An arginine stands out at this binding site on the polyhydroxyalkanoic acid system protein from Candidatus Accumulibacter: it sits on a β-strand, while the rest of the site is helices and loops. The binder is a nanobody, and both chains are numbered sequentially. All structures and binding effects here come from computation, not from measurement at the bench.

Target: MSDINIRRQHGKTRADARSSAEHMASELKEEFDLDYAWNGDVMRFKRPGLTGELSLDDSEVTLHIHLGFLLFALKPTIEREVHRFFDENFPT

Starting nanobody: QVQLQESGGGLVQPGGSLRLSCAASGTSYGFAGAGWYRQAPGKERELVASIMDGGSTKYAESVEGRFTISRDNVKNTLYLQMNSLKPEDTAMYYCRDYLTNSWGQGTQVTVSS

Structure prediction before any mutation:
């Protein structure tokens, strides 16, 4: 119910996709107060009311976000902003 | 980073009214979800009122019927209209923007007979 799931073909090398994901994460940290860390090709991120992970392979980027009590009523706004950051960093 | 600044606090007699404002700068979102909190001396900070995307509101039981939260996203301002004030409403009042996880520095409300 309070989850956002996005899967996209990234059309990049794995190295370029990782660079794009890192850039997106740094923007999200600055704008929304998210912390993030990599473990292999999985990035985990969190803040009060939000946890999530981003996974990379050779062809796809996958994002899963869980919204807790603080933010679940803001899901439409958050989903729109997540798509904006994805479009900027993984353009089609 | 969003910056939040509260205003409108002060000293008021029981039964009086105040309107608190919280101005947001550094945002392109306005207040998509926001709340007013208060902290009395020696107590934990508590939620007073919140307003969410779509206009849904919540109030602490102790203020329901007396306080009204509202916002103006053209002016990027969050409001708390406080009527029928009681001495137990005395506290530092803070606004919070949920999307950016930002807090203001607070404005003091003192209700004294």
């Amino acid at each position: 119910m309070s989850d956002i799931n996005i899967r996209r073909q990234h059309g990049k090398t794995r190295a370029d996709a990782r660079s794009s994901a890192e850039h997106m994460a740094s923007e999200l940290k600055e704008e929304f107060d998210l912390d993030y860390a990599w473990n292999g090709d999985v990035m985990r991120f969190k803040r009060p009311g939000l946890t999530g992970e981003l996974s990379l392979d050779d062809s796809e980027v996958t994002l899963h976000i869980h919204l807790g009590f603080l933010l679940f009523a803001l899901k439409p706004t958050i989903e729109r902003e997540v798509h904006r950051f994805f479009d900027e960093n993984f353009p089609t | 980073q969003v910056q939040l600044q509260e205003s409108g606090g002060g000293l008021v007699q029981p039964g009086g009214s105040l309107r608190l404002s919280c101005a947001a700068s550094g945002t392109s979102y306005g207040f998509a979800g926001a709340g007013w909190y208060r902290q009395a001396p020696g107590k934990e900070r508590e939620l007073v009122a919140s307003i969410m995307d779509g206009g849904s509101t919540k109030y602490a039981e102790s203020v329901e019927g007396r306080f009204t939260i509202s916002r103006d996203n053209v002016k990027n301002t969050l409001y708390l209209q406080m009527n029928s004030l009681k001495p137990e409403d005395t506290a530092m009042y803070y606004c919070r923007d949920y999307l950016t996880n930002s807090w203001g520095q607070g404005t003091q409300v003192t209700v004294s007979s």

Each candidate is built on, and compared with, the working design, meaning the best so far.

## Candidate 1

What Asn101Gln does, in the prediction, is reduce binding. In CDR3, Asn101 hydrogen-bonds to target Asp33 and rests against target Arg47. Glutamine yields no reliable pose, perhaps because its extra methylene puts the amide out of register.

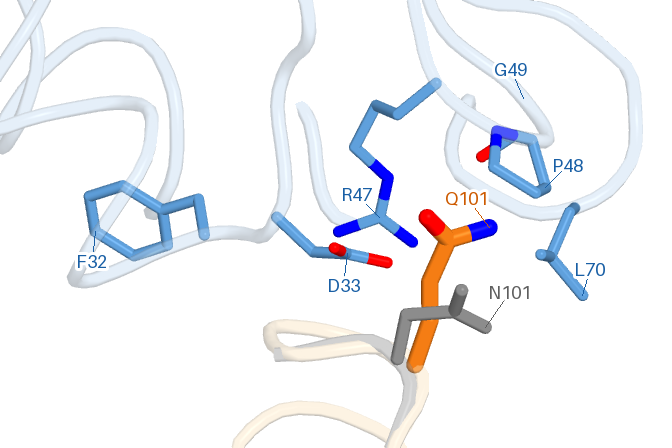
Asn101Gln overlaid on the earlier pose near target Asp33 and Arg47, with the old side chain gray, the new one orange and target residues blue. The close-ups each come from a single predicted structure, whose polar contacts are dashed; the discussion ignores those that don't recur across predictions.

## Candidate 2

As a result of Ala32Pro, predicted affinity is gained. Ala32 in CDR1 only grazes target Leu74 and Thr77, whereas proline packs against Thr77. Its ring probably fills the gap better and may stiffen the loop. Pro32 joins the working design.

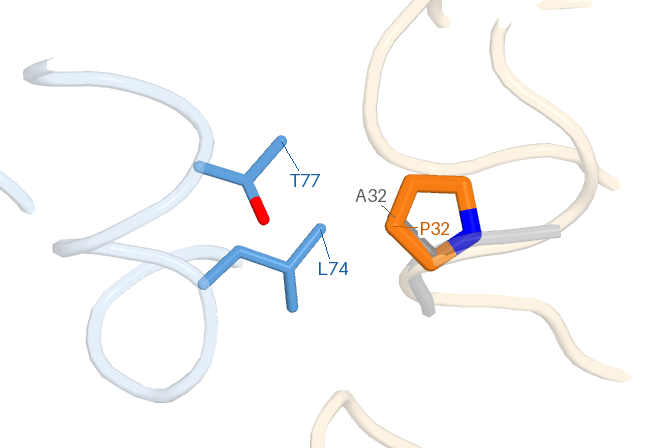
Ala32Pro beside target Leu74 and Thr77.

## Candidate 3

Tyr98Lys, placed in the working design, shifts predicted binding sharply for the worse. Tyr98 in CDR3 lies against target Leu70 and makes a backbone hydrogen bond to target Arg47. No dependable pose emerges with lysine, whose charge likely makes it a poor partner for leucine.

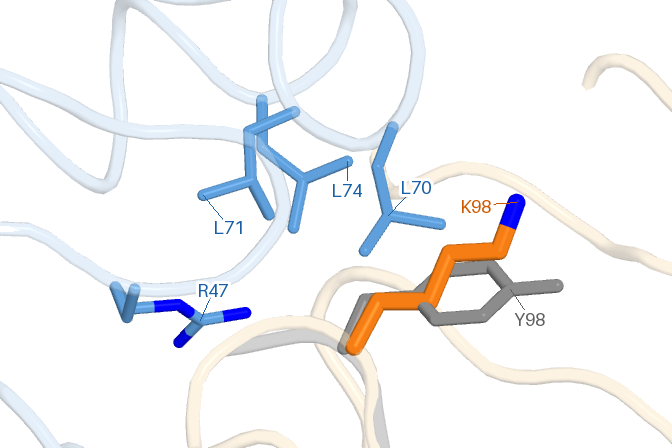
Tyr98Lys superimposed on the earlier pose, with target Arg47, Leu70, Leu71 and Leu74.

## Candidate 4

With Thr100Phe, the nanobody is expected to bind less strongly. Thr100 in CDR3 merely skims the target, and phenylalanine adds packing on target Glu31 and Phe32. However, binder Tyr29 loses its hydrogen bond to Glu31 and its packing on Phe32, so the new ring seems to displace a more useful neighbor.

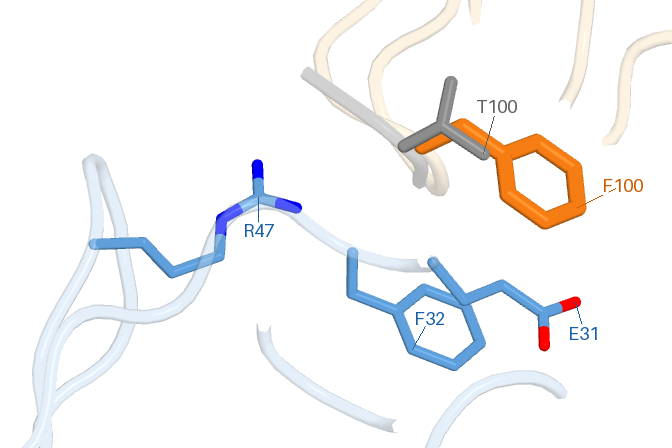
Thr100Phe near target Glu31, Phe32 and Arg47.

## Candidate 5

Pro32Tyr/Leu99Gln renders the modelled binder far less sticky. Binder Pro32 packs against target Thr77, while Leu99 in CDR3 meets target Phe32 and makes a backbone hydrogen bond to target Arg47. The pair cannot be placed with confidence. Added bulk at 32 or polarity at 99 could be responsible.

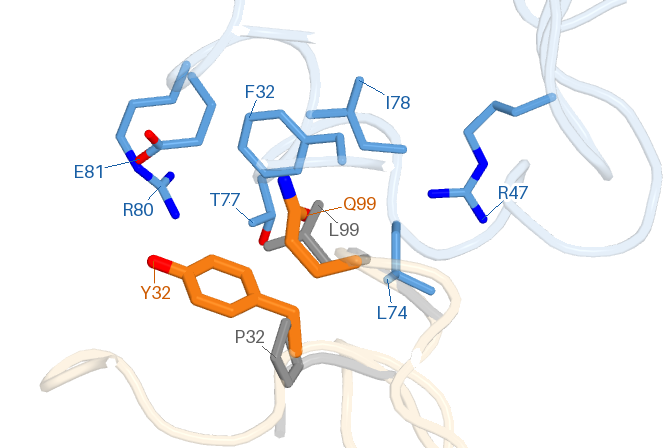
Pro32Tyr/Leu99Gln overlaid on the earlier pose, with target residues including Phe32, Arg47 and Thr77.

## Candidate 6

What Ser28Thr/Tyr29Arg does is boost predicted binding. In CDR1, position 28 has no lasting target contact either way. Tyr29 hydrogen-bonds to target Glu31 and Arg84 and packs on Glu31, Phe32 and Glu81. Arginine instead forms salt bridges with Glu31 and Glu81, which plausibly outweigh its closeness to the positive Arg84. Neither replacement is tested alone, and both are carried forward.

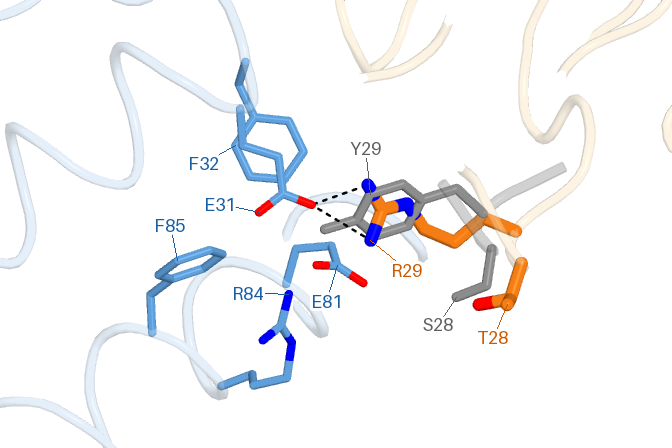
Ser28Thr/Tyr29Arg near target Glu31, Phe32, Glu81 and Arg84.

## Candidate 7

As a result of Leu99Met, computed affinity is essentially neither gained nor lost. Methionine keeps leucine's contacts with target Phe32, Thr77 and Arg47 and also reaches target Leu74 and Ile78, while binder Arg29 picks up packing on Phe32. The wider contact brings no clear benefit, possibly because a flexible chain costs more to hold still. Leu99 stays.

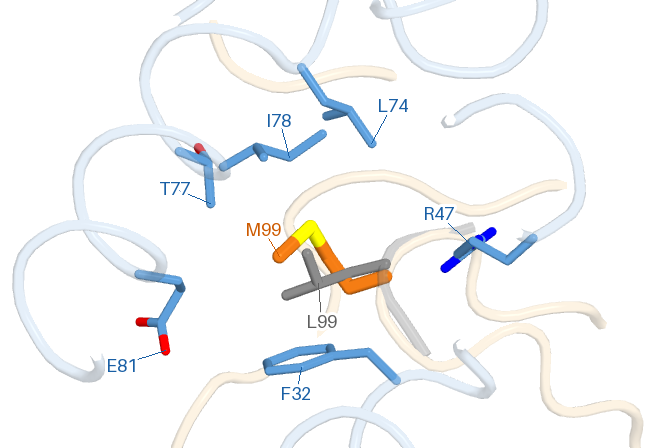
Leu99Met among target Phe32, Leu74, Thr77 and Ile78.

## Candidate 8

Leu99Lys moves predicted binding in a strongly unfavorable direction. Leucine nestles against target Phe32 and Thr77, but lysine gives no trustworthy pose. Since the similarly slender methionine is tolerated, the likely problem is burying a charge in a largely nonpolar spot.

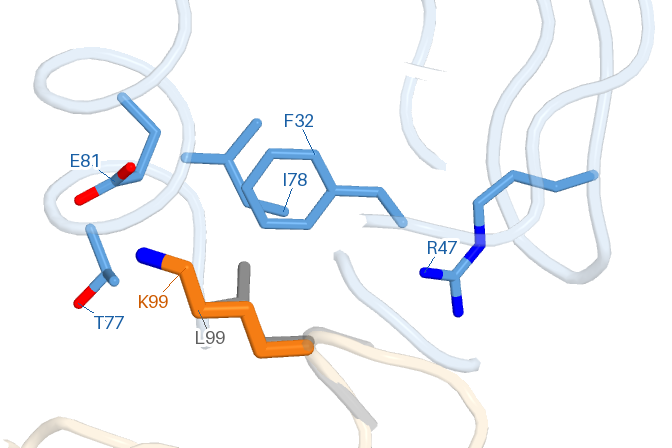
Leu99Lys superimposed on the earlier pose, near target Phe32, Arg47, Thr77 and Ile78.

## Candidate 9

If the binder carries Gly33Asn, it is expected to bind much less strongly. Gly33 in CDR1 just brushes target Leu74, and with asparagine the pose is uncertain. There may be no room for a side chain, or the loop may need glycine's backbone freedom.

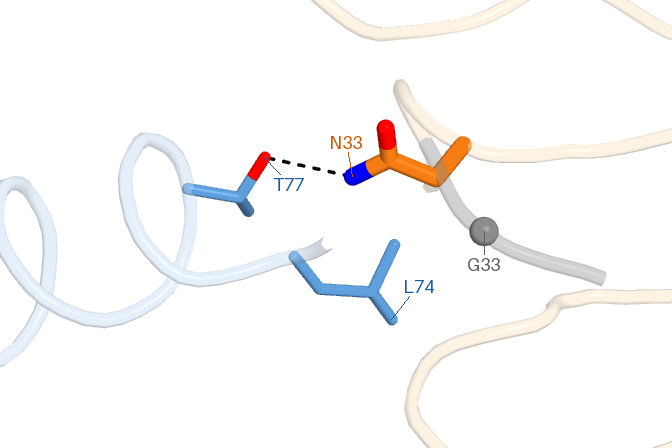
Gly33Asn beside target Leu74 and Thr77.

## Candidate 10

Asn101Ser makes the nanobody far less sticky in the model. Serine still touches target Asp33, but loses asparagine's hydrogen bond to it and the packing on target Arg47. It appears too short for the job, and a new contact between binder Met52 and target Leu70 does not compensate.

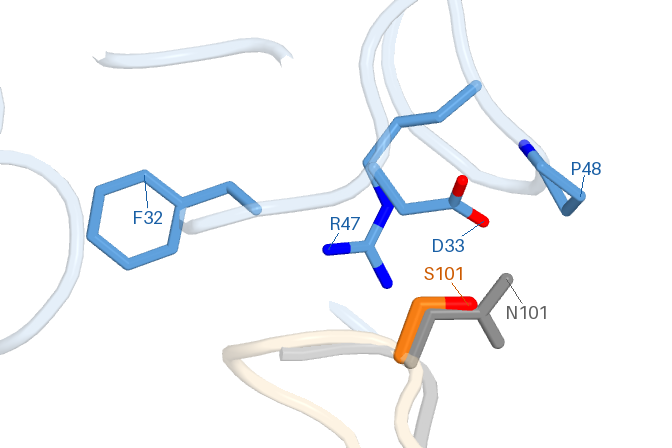
Asn101Ser near target Asp33, Arg47 and Pro48.

## Candidate 11

The predicted effect of Leu99Tyr is to reduce binding greatly. Leucine's fit against target Phe32 and Thr77 gives way to a complex with no settled pose. A rigid ring tipped with a hydroxyl is probably too broad, or too polar, for this space.

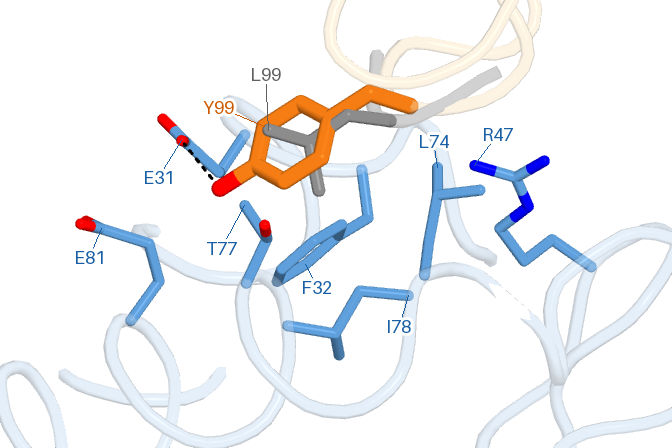
Leu99Tyr among target Phe32, Leu74, Thr77 and Ile78.

## Candidate 12

Through Asn101Tyr, a great deal of predicted affinity is lost. No reliable pose replaces asparagine's contacts with target Asp33 and Arg47. With shorter, longer and aromatic side chains all faring worse, the position seems to need asparagine's particular reach and hydrogen bonding.

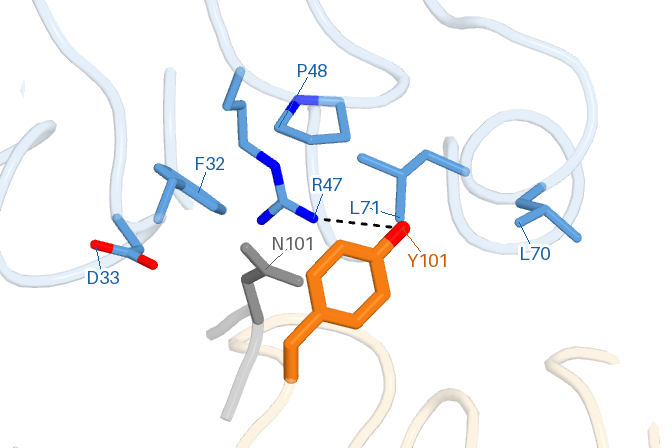
Asn101Tyr near target Asp33, Arg47 and Pro48.

## Candidate 13

Gly33Phe, introduced into the working design, shifts computed binding very unfavorably. Binder Gly33 lies at the edge of target Leu74, yet a hydrophobic ring here gives no convincing pose. Polar asparagine fares badly too, suggesting that space or backbone shape matters more than polarity.

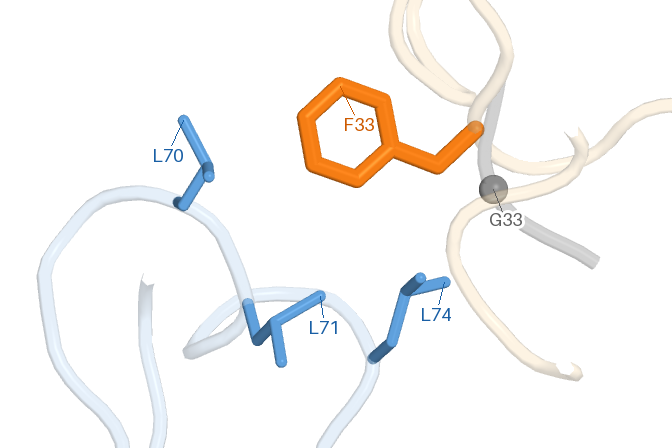
Gly33Phe beside target Leu70, Leu71 and Leu74.

## Candidate 14

Given Arg29His, the binder is predicted to hold the target less strongly. The salt bridges to target Glu31 and Glu81 disappear, and histidine makes no persistent contact. Being shorter and mostly neutral, it presumably can neither span the glutamates nor complement their charge.

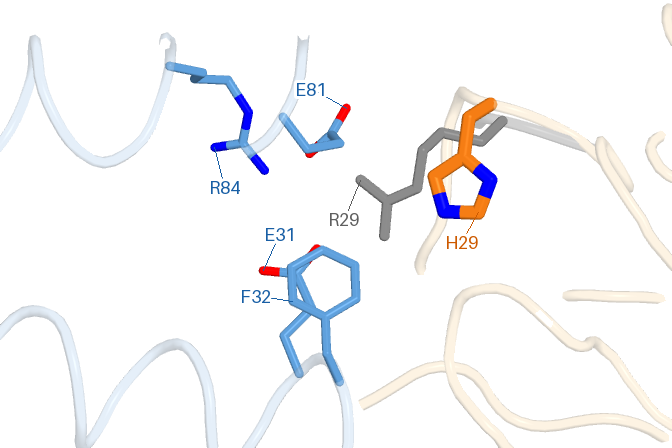
Arg29His near target Glu31, Phe32, Glu81 and Arg84.

## Candidate 15

Arg96Gln/Tyr98Ser leaves the modelled nanobody much less sticky, without a dependable pose. Arg96 in CDR3 only skims target Pro48 and Leu70 in the working design, while Tyr98 packs on Leu70. Losing the ring is a plausible cause, as with lysine at 98, but the replacements cannot be judged separately.

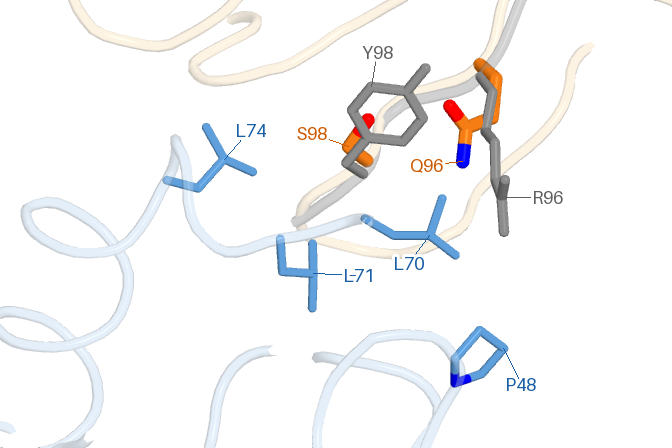
Arg96Gln/Tyr98Ser near target Pro48, Leu70, Leu71 and Leu74.

## Candidate 16

What Asp53Asn/Leu99Phe does is cut predicted binding severely, leaving the pose unresolved. Asp53 in CDR2 hydrogen-bonds to target Thr77, and Leu99 packs on that threonine and target Phe32. Crowding by a ring at 99 would fit the tyrosine result, although the lost charge at 53 may also contribute.

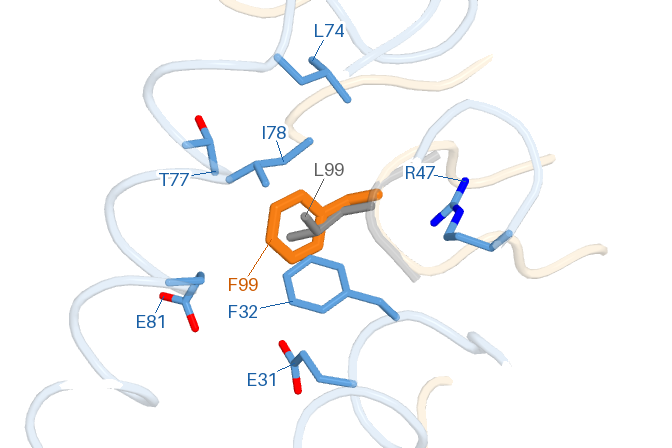
Leu99Phe among target Phe32, Leu74, Thr77 and Ile78.

## Candidate 17

As a result of Met52Tyr, affinity is gained in the prediction. Tyrosine in CDR2 keeps methionine's packing on target Ala73 and Leu74, extends it to target Leu70 and hydrogen-bonds to that residue's backbone. A ring with a polar tip seems well suited to this greasy loop. Elsewhere, framework Gln1 gains a hydrogen bond to the backbone of target Glu30, and binder Asp53 loses its bond to target Thr77. Tyr52 is kept.

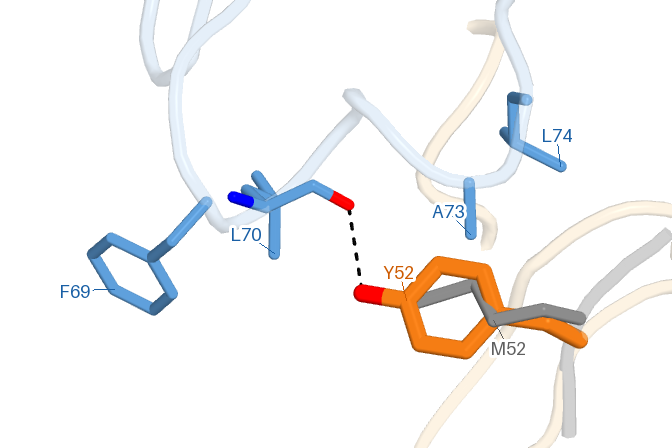
Met52Tyr beside target Phe69, Leu70, Ala73 and Leu74.

## Candidate 18

Arg96Ser/Tyr98Trp shifts predicted binding heavily for the worse. Tryptophan preserves tyrosine's contacts with target Arg47 and Leu70 and adds target Leu74, while serine gives up arginine's light touch on target Pro48 and Leu70. The target hydrogen bonds from binder Gln1 and Tyr52 vanish, as does the packing of binder Asn101 on Arg47. Either replacement might be unsettling the wider interface.

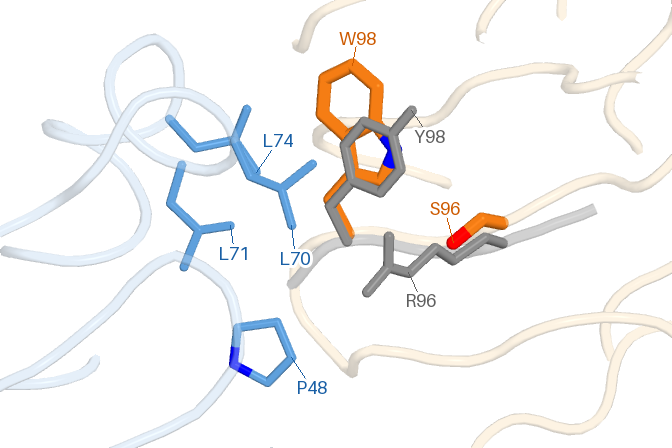
Arg96Ser/Tyr98Trp near target Pro48, Leu70, Leu71 and Leu74.

## What the predictions favor

The best design overall is candidate 17, carrying Ser28Thr/Tyr29Arg/Ala32Pro/Met52Tyr. It is predicted to bind far better than the starting nanobody, with moderate confidence in the modelled interface.

Final nanobody: QVQLQESGGGLVQPGGSLRLSCAASGTTRGFPGAGWYRQAPGKERELVASIYDGGSTKYAESVEGRFTISRDNVKNTLYLQMNSLKPEDTAMYYCRDYLTNSWGQGTQVTVSS

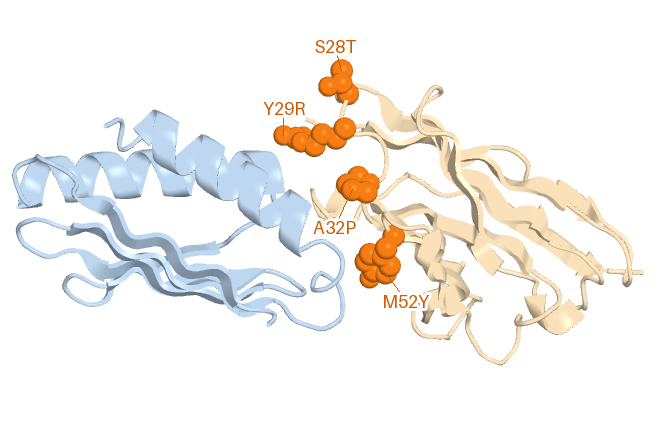
The final complex, with the target pale blue, the binder pale orange and side chains that differ from the start as orange spheres.

In CDR1, the predictions favor a long, positive side chain at binder position 29, between target Glu31 and Glu81, with a compact proline at 32 against target Thr77 and glycine at 33. In CDR2, they favor tyrosine at 52, which both covers the target's loop around Leu70 and bonds to its backbone.

CDR3 does best as it starts. Tyr98 lies on target Leu70, and position 99 needs a nonpolar, nonaromatic chain, leucine or methionine, against target Phe32. Both positions make backbone hydrogen bonds to target Arg47, while Asn101 has the right reach for target Asp33.

The predictions argue against lysine at binder positions 98 and 99, rings at 99 and 100, histidine at 29, side chains at 33, resizing 101, and changing 96 and 98 together. Extra packing appears to be a poor trade when it costs neighboring residues their hydrogen bonds.